Side-chain replacements in a minibinder against a Methylobacterium protein

The target is a DUF1476 domain-containing protein from Methylobacterium.

Target sequence: MLKAFEERERAAELLFVRGEEMRFAAHCYAVRSLAAYAMRKLGVDGQTSEAYARALIATLIEGVADDEALITRVQADLAANGVDVPLAELRIELMRSTAQTAGAAGLMSAELNQSSRSQPVV

Starting binder sequence: MSKKTFRILIIIILLLIAIILLRSGSEGSDEYAEELQEIADYAQNGGPPEELEPKAKRLLRAMANDPDFTADEIIFVAIALMFVVREAKKRQ

Backbone model:
């Protein structure tokens, strides 16, 4: 009986300590959102947009994802297709997507913290 | 966490990844199964961590080029594989 409590507490601590995976997930979803944003400017169909998102995520997975390198690639890809988008616009869009996705990941971490922490009774 | 519980957790995560890969259909499933098995063998046998990451990245690159997978599926498998790689590194 007491071992089941200890196992649930250990599981919660492992998930809490794994916040780095959740931040990586948030970054991947933000890059996916950036890809969708860029492909809307080209007016491509959903399959082409998904293929681009997959390609950007693969680039992120392959190496250390520098946000400046990613937005520069998106700008170049748009320019190659005749659409000029300022780097500052792409940077703002990536930052907005990152903040929205990180907020969702933070809510998941807070829920796990709440379940592992007793509330004081006032 | 015990080493036995850690190994079971890694196996369960790798099985979940295999289910996702096999749901894409039969055309690429044998190739994905082989690559995932290489990752599992390395993680279980304690192979050099610097070799495990390239194997995981190769699998994810193949998924990204396959139109049968959505971006969400690729992200999920990426997160799961990163977890497996990091836990395998810590086990040493």
């Amino acid at each position: 009986m007491l071992k089941a409590f200890e196992e649930r507490e250990r599981a919660a601590e492992l998930l809490f300590v794994r916040g780095e995976e959740m931040r990586f997930a948030a970054h991947c979803y933000a890059v996916r959102s950036l890809a969708a944003y860029a492909m809307r400017k080209l007016g491509v169909d959903g399959q082409t947009s998904e293929a681009y998102a997959r390609a950007l995520i693969a680039t992120l997975i392959e190496g250390v994802a520098d946000d400046e390198a990613l937005i520069t690639r998106v700008q170049a890809d748009l320019a190659a297709n005749g659409v000029d988008v300022p780097l500052a616009e792409l940077r703002i869009e990536l930052m907005r997507s990152t903040a929205q996705t990180a907020g969702a990941a933070g809510l998941m971490s807070a829920e796990l913290n709440q379940s592992s922490r007793s509330q004081p009774v006032v | 966490m015990s080493k036995k519980t850690f190994r079971i957790l890694i196996i369960i995560i790798l099985l979940l990844i295999a289910i996702i890969l096999l749901r894409s259909g039969s055309e690429g499933s044998d190739e994905y199964a082989e690559e995932l098995q290489e990752i599992a063998d390395y993680a279980q046998n304690g192979g050099p961590p610097e070799e495990l990451e390239p194997k995981a990245k190769r699998l994810l690159r193949a998924m990204a080029n396959d139109p049968d997978f959505t971006a969400d599926e690729i992200i999920f498998v990426a997160i799961a594989l990163m977890f497996v790689v990091r836990e395998a590194k810590k086990r040493q």

All structures and outcomes here are computed predictions, untested by experiment.

Predicted binding after R23A is about the same as for the starting design, which remains the running best. Neither arginine nor alanine at this position in binder helix 1 touches the target steadily, so there is probably little to lose.

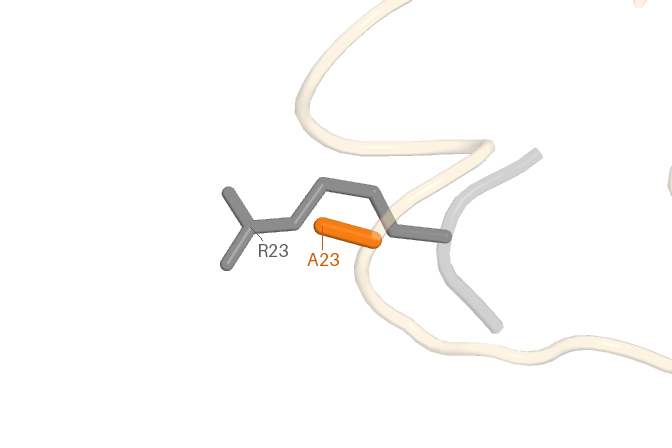
R23A, with no target residue near enough to draw; close-ups show old side chains in gray, new ones in orange and target residues in blue. Each close-up shows one of several predicted models, with close polar atoms joined by dashes; the text follows the consensus of the predictions, so the two can differ.

Against the running best, A78Q comes out worse in the prediction. The alanine in binder helix 4 rests against target I61, whereas glutamine lies against target F24. A longer, polar side chain may fit poorly between these hydrophobic residues.

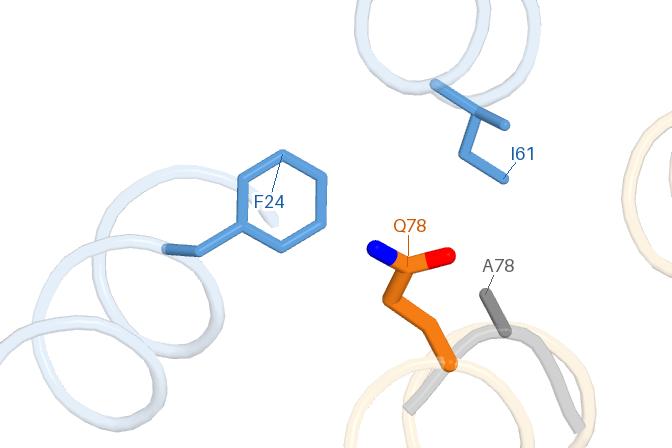
A78Q with target F24 and I61.

Applied together to the running best, A64H and T70A are predicted to disfavor binding. In helix 3, binder A64 grazes target R54 and A58, while binder loop residue T70 grazes target E50 and R54. The variant has no reliable placement on the target. Histidine may crowd the site, but the two effects cannot be separated.

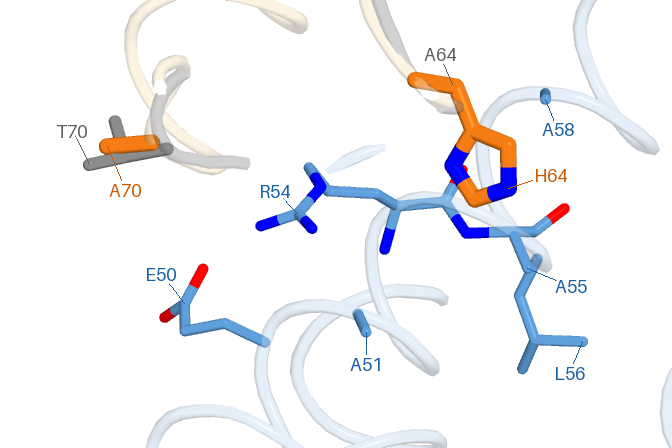
A64H and T70A, overlaid on the earlier pose, near target E50, R54 and A58.

The variant with I79L and M82F looks like a worse binder than the running best in the prediction. In helix 4, leucine keeps the isoleucine's contact with target A25 and adds F24, while phenylalanine trades the methionine's contact with target F24 for E21. An aromatic ring may be less well served by that acidic neighbor, though either replacement could be responsible.

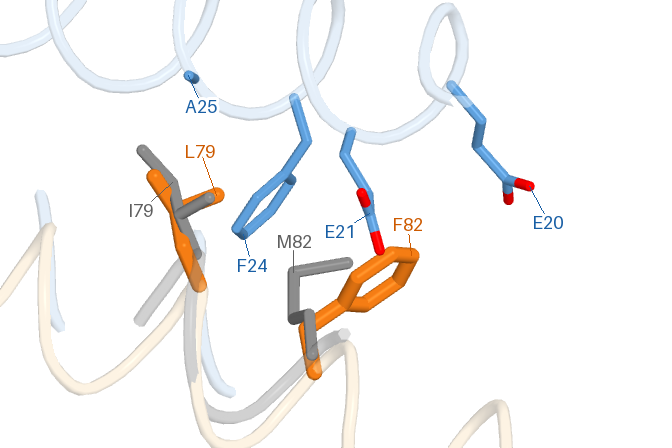
I79L and M82F with target E21, F24 and A25.

Binding after M82L and F83W is predicted to be essentially unchanged. Leucine preserves the contact with target F24. Tryptophan, next along helix 4, still lies against target E21 and can use its ring NH to hydrogen-bond to the target backbone at L15 and F16. The added bonding brings the pair no net benefit, and neither replacement is kept.

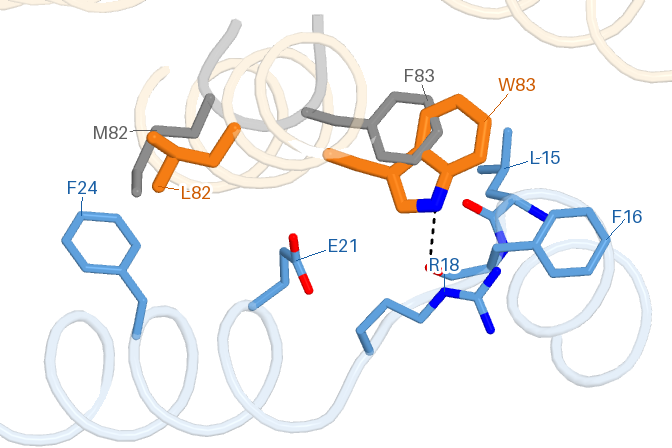
F83W and M82L with target L15, F16, E21 and F24.

Combining A64I, T70I, I74P and F83L gives a far worse prediction than the running best. No dependable pose remains to show what replaces the old contacts, including binder I74 against target R54 and binder F83 against target E21. Proline is a plausible suspect because it interrupts backbone hydrogen bonding in helix 4, but it is not tested alone.

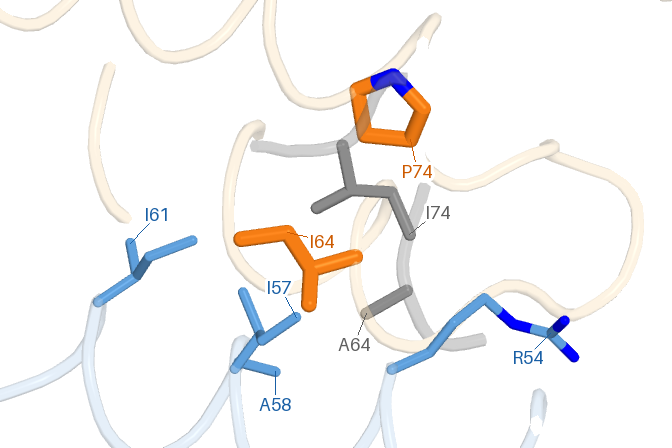
A64I and I74P, overlaid on the earlier pose, near target R54, I57, A58 and I61.

Applied to the running best, R86Q is predicted to be binding-neutral. The arginine in helix 4 lies against target E21 and forms a salt bridge with it. Glutamine instead hydrogen-bonds to target E20, and binder A78 gains contact with target F24. These gains may offset the lost charge pair.

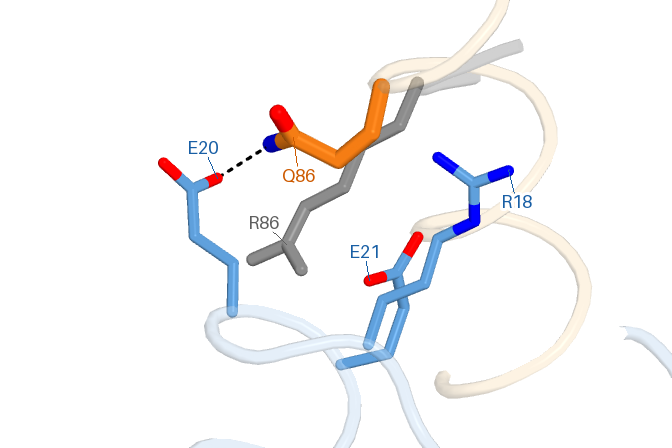
R86Q with target R18, E20 and E21.

The E87R variant looks like neither a better nor a worse binder in the model. Although the replacement reverses a charge on helix 4, neither side chain holds a steady contact with the target, which probably explains the indifference.

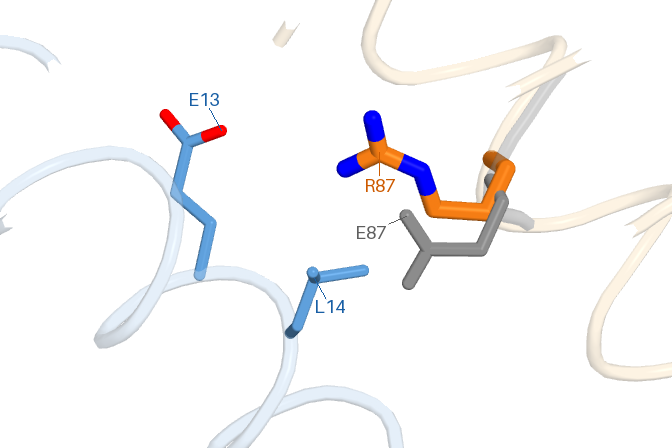
E87R near target E13 and L14, with the old binder overlaid on the new pose.

Computed binding after F69Y, A71Y, M82V and R86W is far weaker. In the running best, binder loop residue F69 and helix 4 residue A71 make backbone hydrogen bonds to target R54 and E50, respectively, and A71 also touches target R32. Binder M82 and R86 engage target F24 and E21. Tyrosine at 71 might obstruct the close backbone approach, but the variant's pose is too uncertain to assign blame.

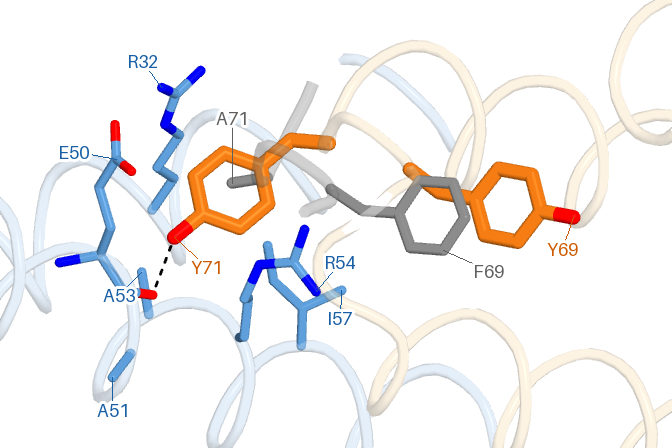
A71Y and F69Y near target R32, E50 and R54.

With P67L and F83L, the prediction is worse than for the running best. Binder loop position 67 still only brushes target R54, and position 83 still meets target E21. These unchanged contacts do not explain the decline.

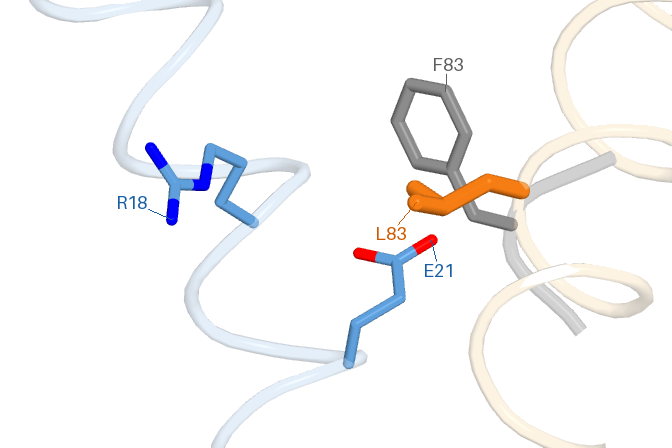
F83L with target R18 and E21.

Applied to the running best, K57N and D66Y are expected to disfavor binding strongly. Binder K57 in helix 3 only skims target I61 and E62, and binder loop residue D66 only skims target R54, yet the variant cannot be placed with confidence. Both replacements remove a charge near an opposite one on the target, so longer-range attraction may matter.

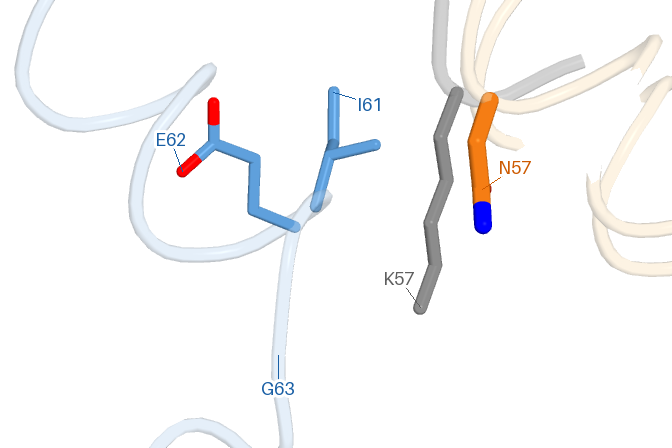
K57N, overlaid on the earlier pose, near target I61 and E62.

The I13T variant looks about as good a binder as the running best in the prediction. Neither residue at this helix 1 position makes steady target contact. Binder I79 picks up target E21, with no evident benefit, and the starting design stays in place.

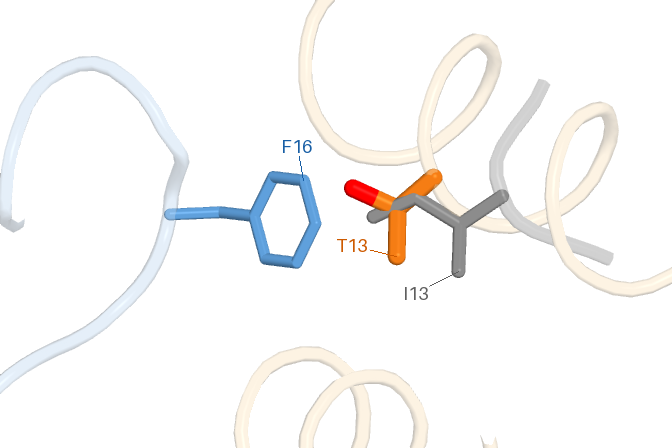
I13T near target F16.

Predicted binding after A71M and I79Y is weaker. Both replacements enlarge helix 4 residues that already touch the target, binder A71 at target R32 and E50, and binder I79 at target A25. The pose becomes uncertain, and crowding at either site is a reasonable guess.

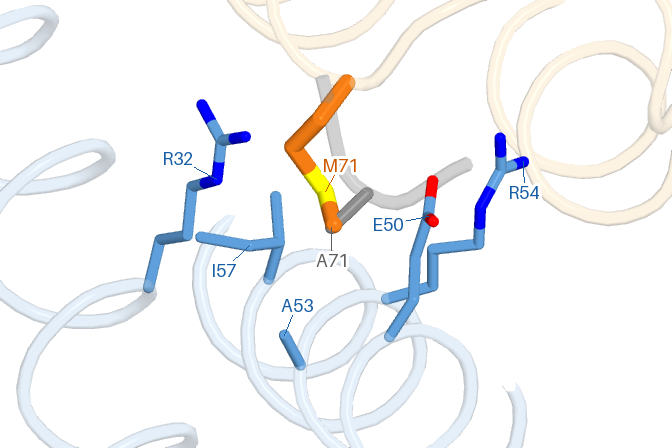
A71M near target R32, E50 and R54.

Set against the running best, F83V improves the prediction and is carried forward. Where phenylalanine meets only target E21, valine also reaches target F16 and V17. Binder L9 gains target F16, and binder I79 gains target V17 and E21. The compact, branched side chain may let the binder settle against this hydrophobic target loop. Shape may matter as well as size, since tryptophan appears in a neutral variant and leucine in poorer ones, though neither is tried alone.

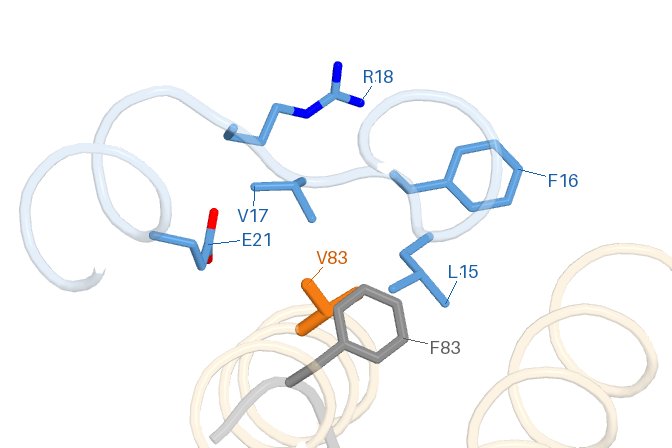
F83V with target F16, V17 and E21.

Applied together, R61L, I79T and K90E are predicted to favor binding, and they enter the running best. In helix 3, leucine gives up the arginine's salt bridge to target E62 and lies against target A58 and E62. Threonine at 79 keeps target E21 but loses V17 and A25, while binder A78 moves from target I61 to F24. In helix 4, K90E turns a like-charge approach to target R18 into a salt bridge. That is the most obvious chemical gain, although its share is not isolated.

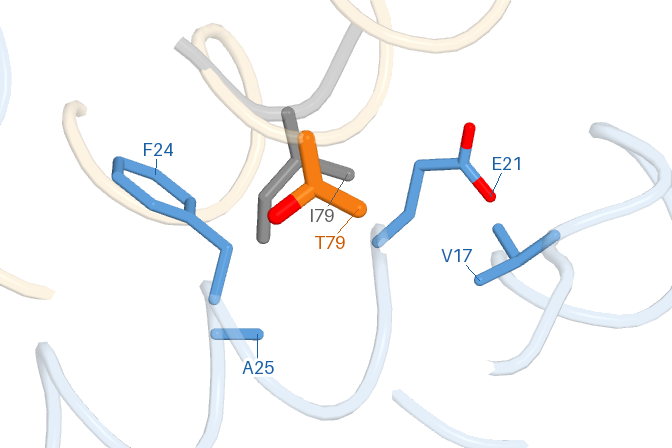
I79T with target V17, E21 and A25.

The variant with L16Q and M82R looks like a better binder in the model and becomes the running best. Position 16 in binder helix 1 has no steady target contact before or after. Arginine at 82 keeps the methionine's contact with target F24 and loses the one with E21, while binder E87 gains a salt bridge to target R18. Arginine's long side chain can lie along an aromatic ring and may suit the acidic surroundings, but the credit belongs to the pair.

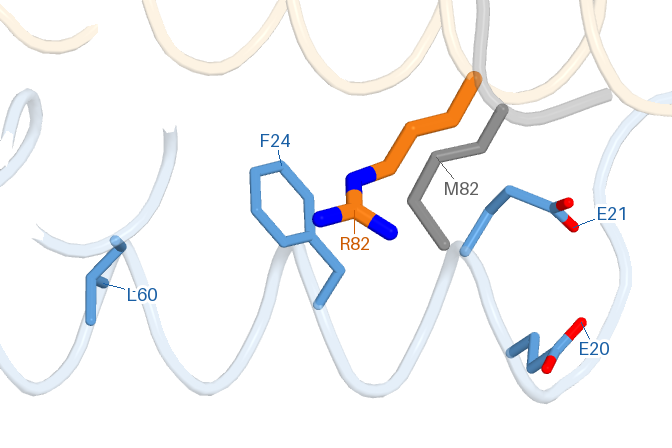
M82R with target E20, E21 and F24.

Binding after L60M and T79I is predicted to be stronger, and both are kept. Methionine in helix 3 maintains the leucine's contact with target I61, and the restored isoleucine exchanges target E21 for A25. The pose shifts, bringing binder M1 and T5 onto target F16 and taking binder I74 off target R54. The gain may reflect this repositioning more than either side chain's own contacts.

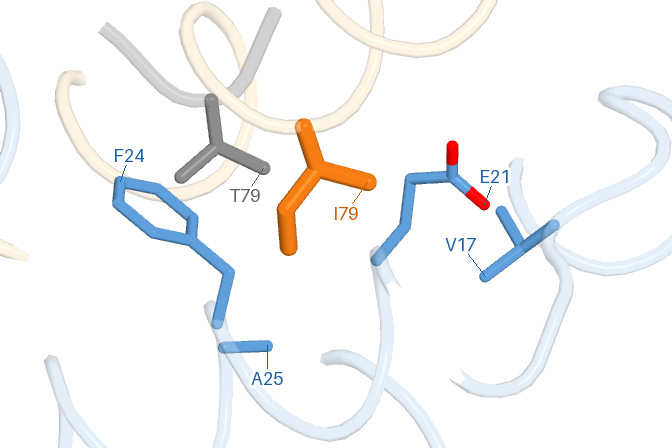
T79I with target E21, F24 and A25.

The combination of I20V, L61Q, D66P and F69D is computed to be far worse than the running best, and it has no trustworthy pose. Binder I20 in helix 1 has no steady target contact, but binder L61 lies against target A58, I61 and E62, a partly hydrophobic patch that glutamine may suit less well. The other two replacements alter the binder loop beside target R54 and could disturb its backbone hydrogen bond from position 69.

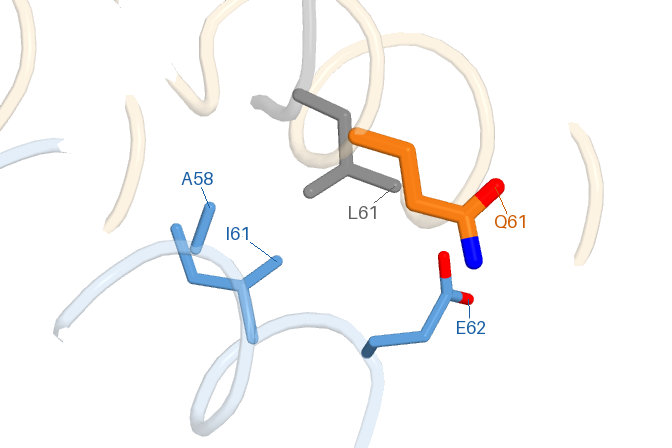
L61Q, overlaid on the earlier pose, near target A58, I61 and E62.

Applied to the running best, T5E, I12Q, I13T and I79T are predicted to favor binding, and all are kept. In helix 1, position 5 stays on target F16, position 12 moves from target L14 to L15, and position 13 lets go of target L15. Threonine at 79 leaves target A25 for A11, L14 and E21. Binder I74 regains target R54, while binder I75 and F76 gain target A25 and R10, respectively. Improvements have now accompanied both directions of the exchange at 79, so its preference may depend on the rest of the binder.

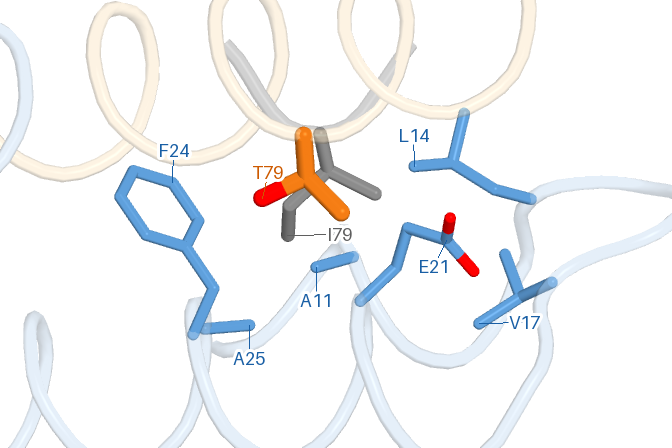
I79T with target A11, L14, E21 and A25.

This variant is the overall best, with a confidently modelled interface and far better predicted binding than the starting design.

Final binder sequence: MSKKEFRILIIQTLLQIAIILLRSGSEGSDEYAEELQEIADYAQNGGPPEELEPKAKRLMLAMANDPDFTADEIIFVATALRVVVREAKERQ

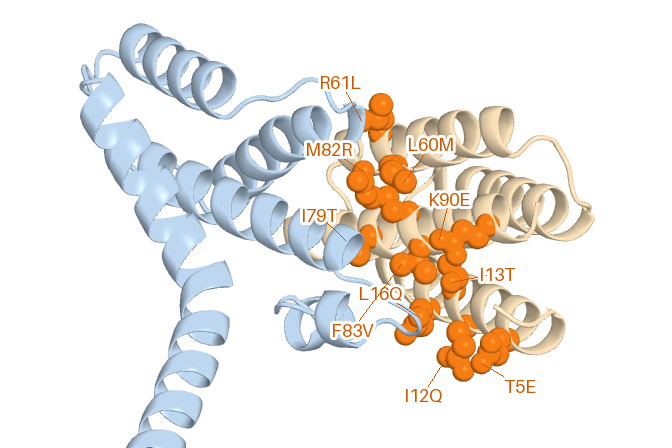
The final complex, with the target in pale blue, the binder in pale orange and side chains that differ from the start as orange spheres.

The predictions favor a binder that lays helix 4 along the target's helical surface, with hydrophobic I75 on target A25, C28, Y29 and I57, and small A78 between target F24 and I61. Binder M60 and L61 add nonpolar cover around target I61. Position 79 accommodates isoleucine or threonine, and position 82 holds target F24 with methionine, leucine or arginine. Valine at 83, the only replacement to improve the prediction alone, meets target F16 and V17, while binder helix 1 also covers target L15 and F16.

The favored design matches charges around this core, with binder D72 against target R32, binder E87 and E90 against target R18, and binder R86 against target E20 and E21, although glutamine serves about as well at 86 in the starting design. Binder A64, F69 and A71 make backbone hydrogen bonds to target R54 or E50. The predictions argue against glutamine at 78 and, from combined replacements only, against bulk at 64 or 71, proline within helix 4, and reworking the binder loop beside target R54.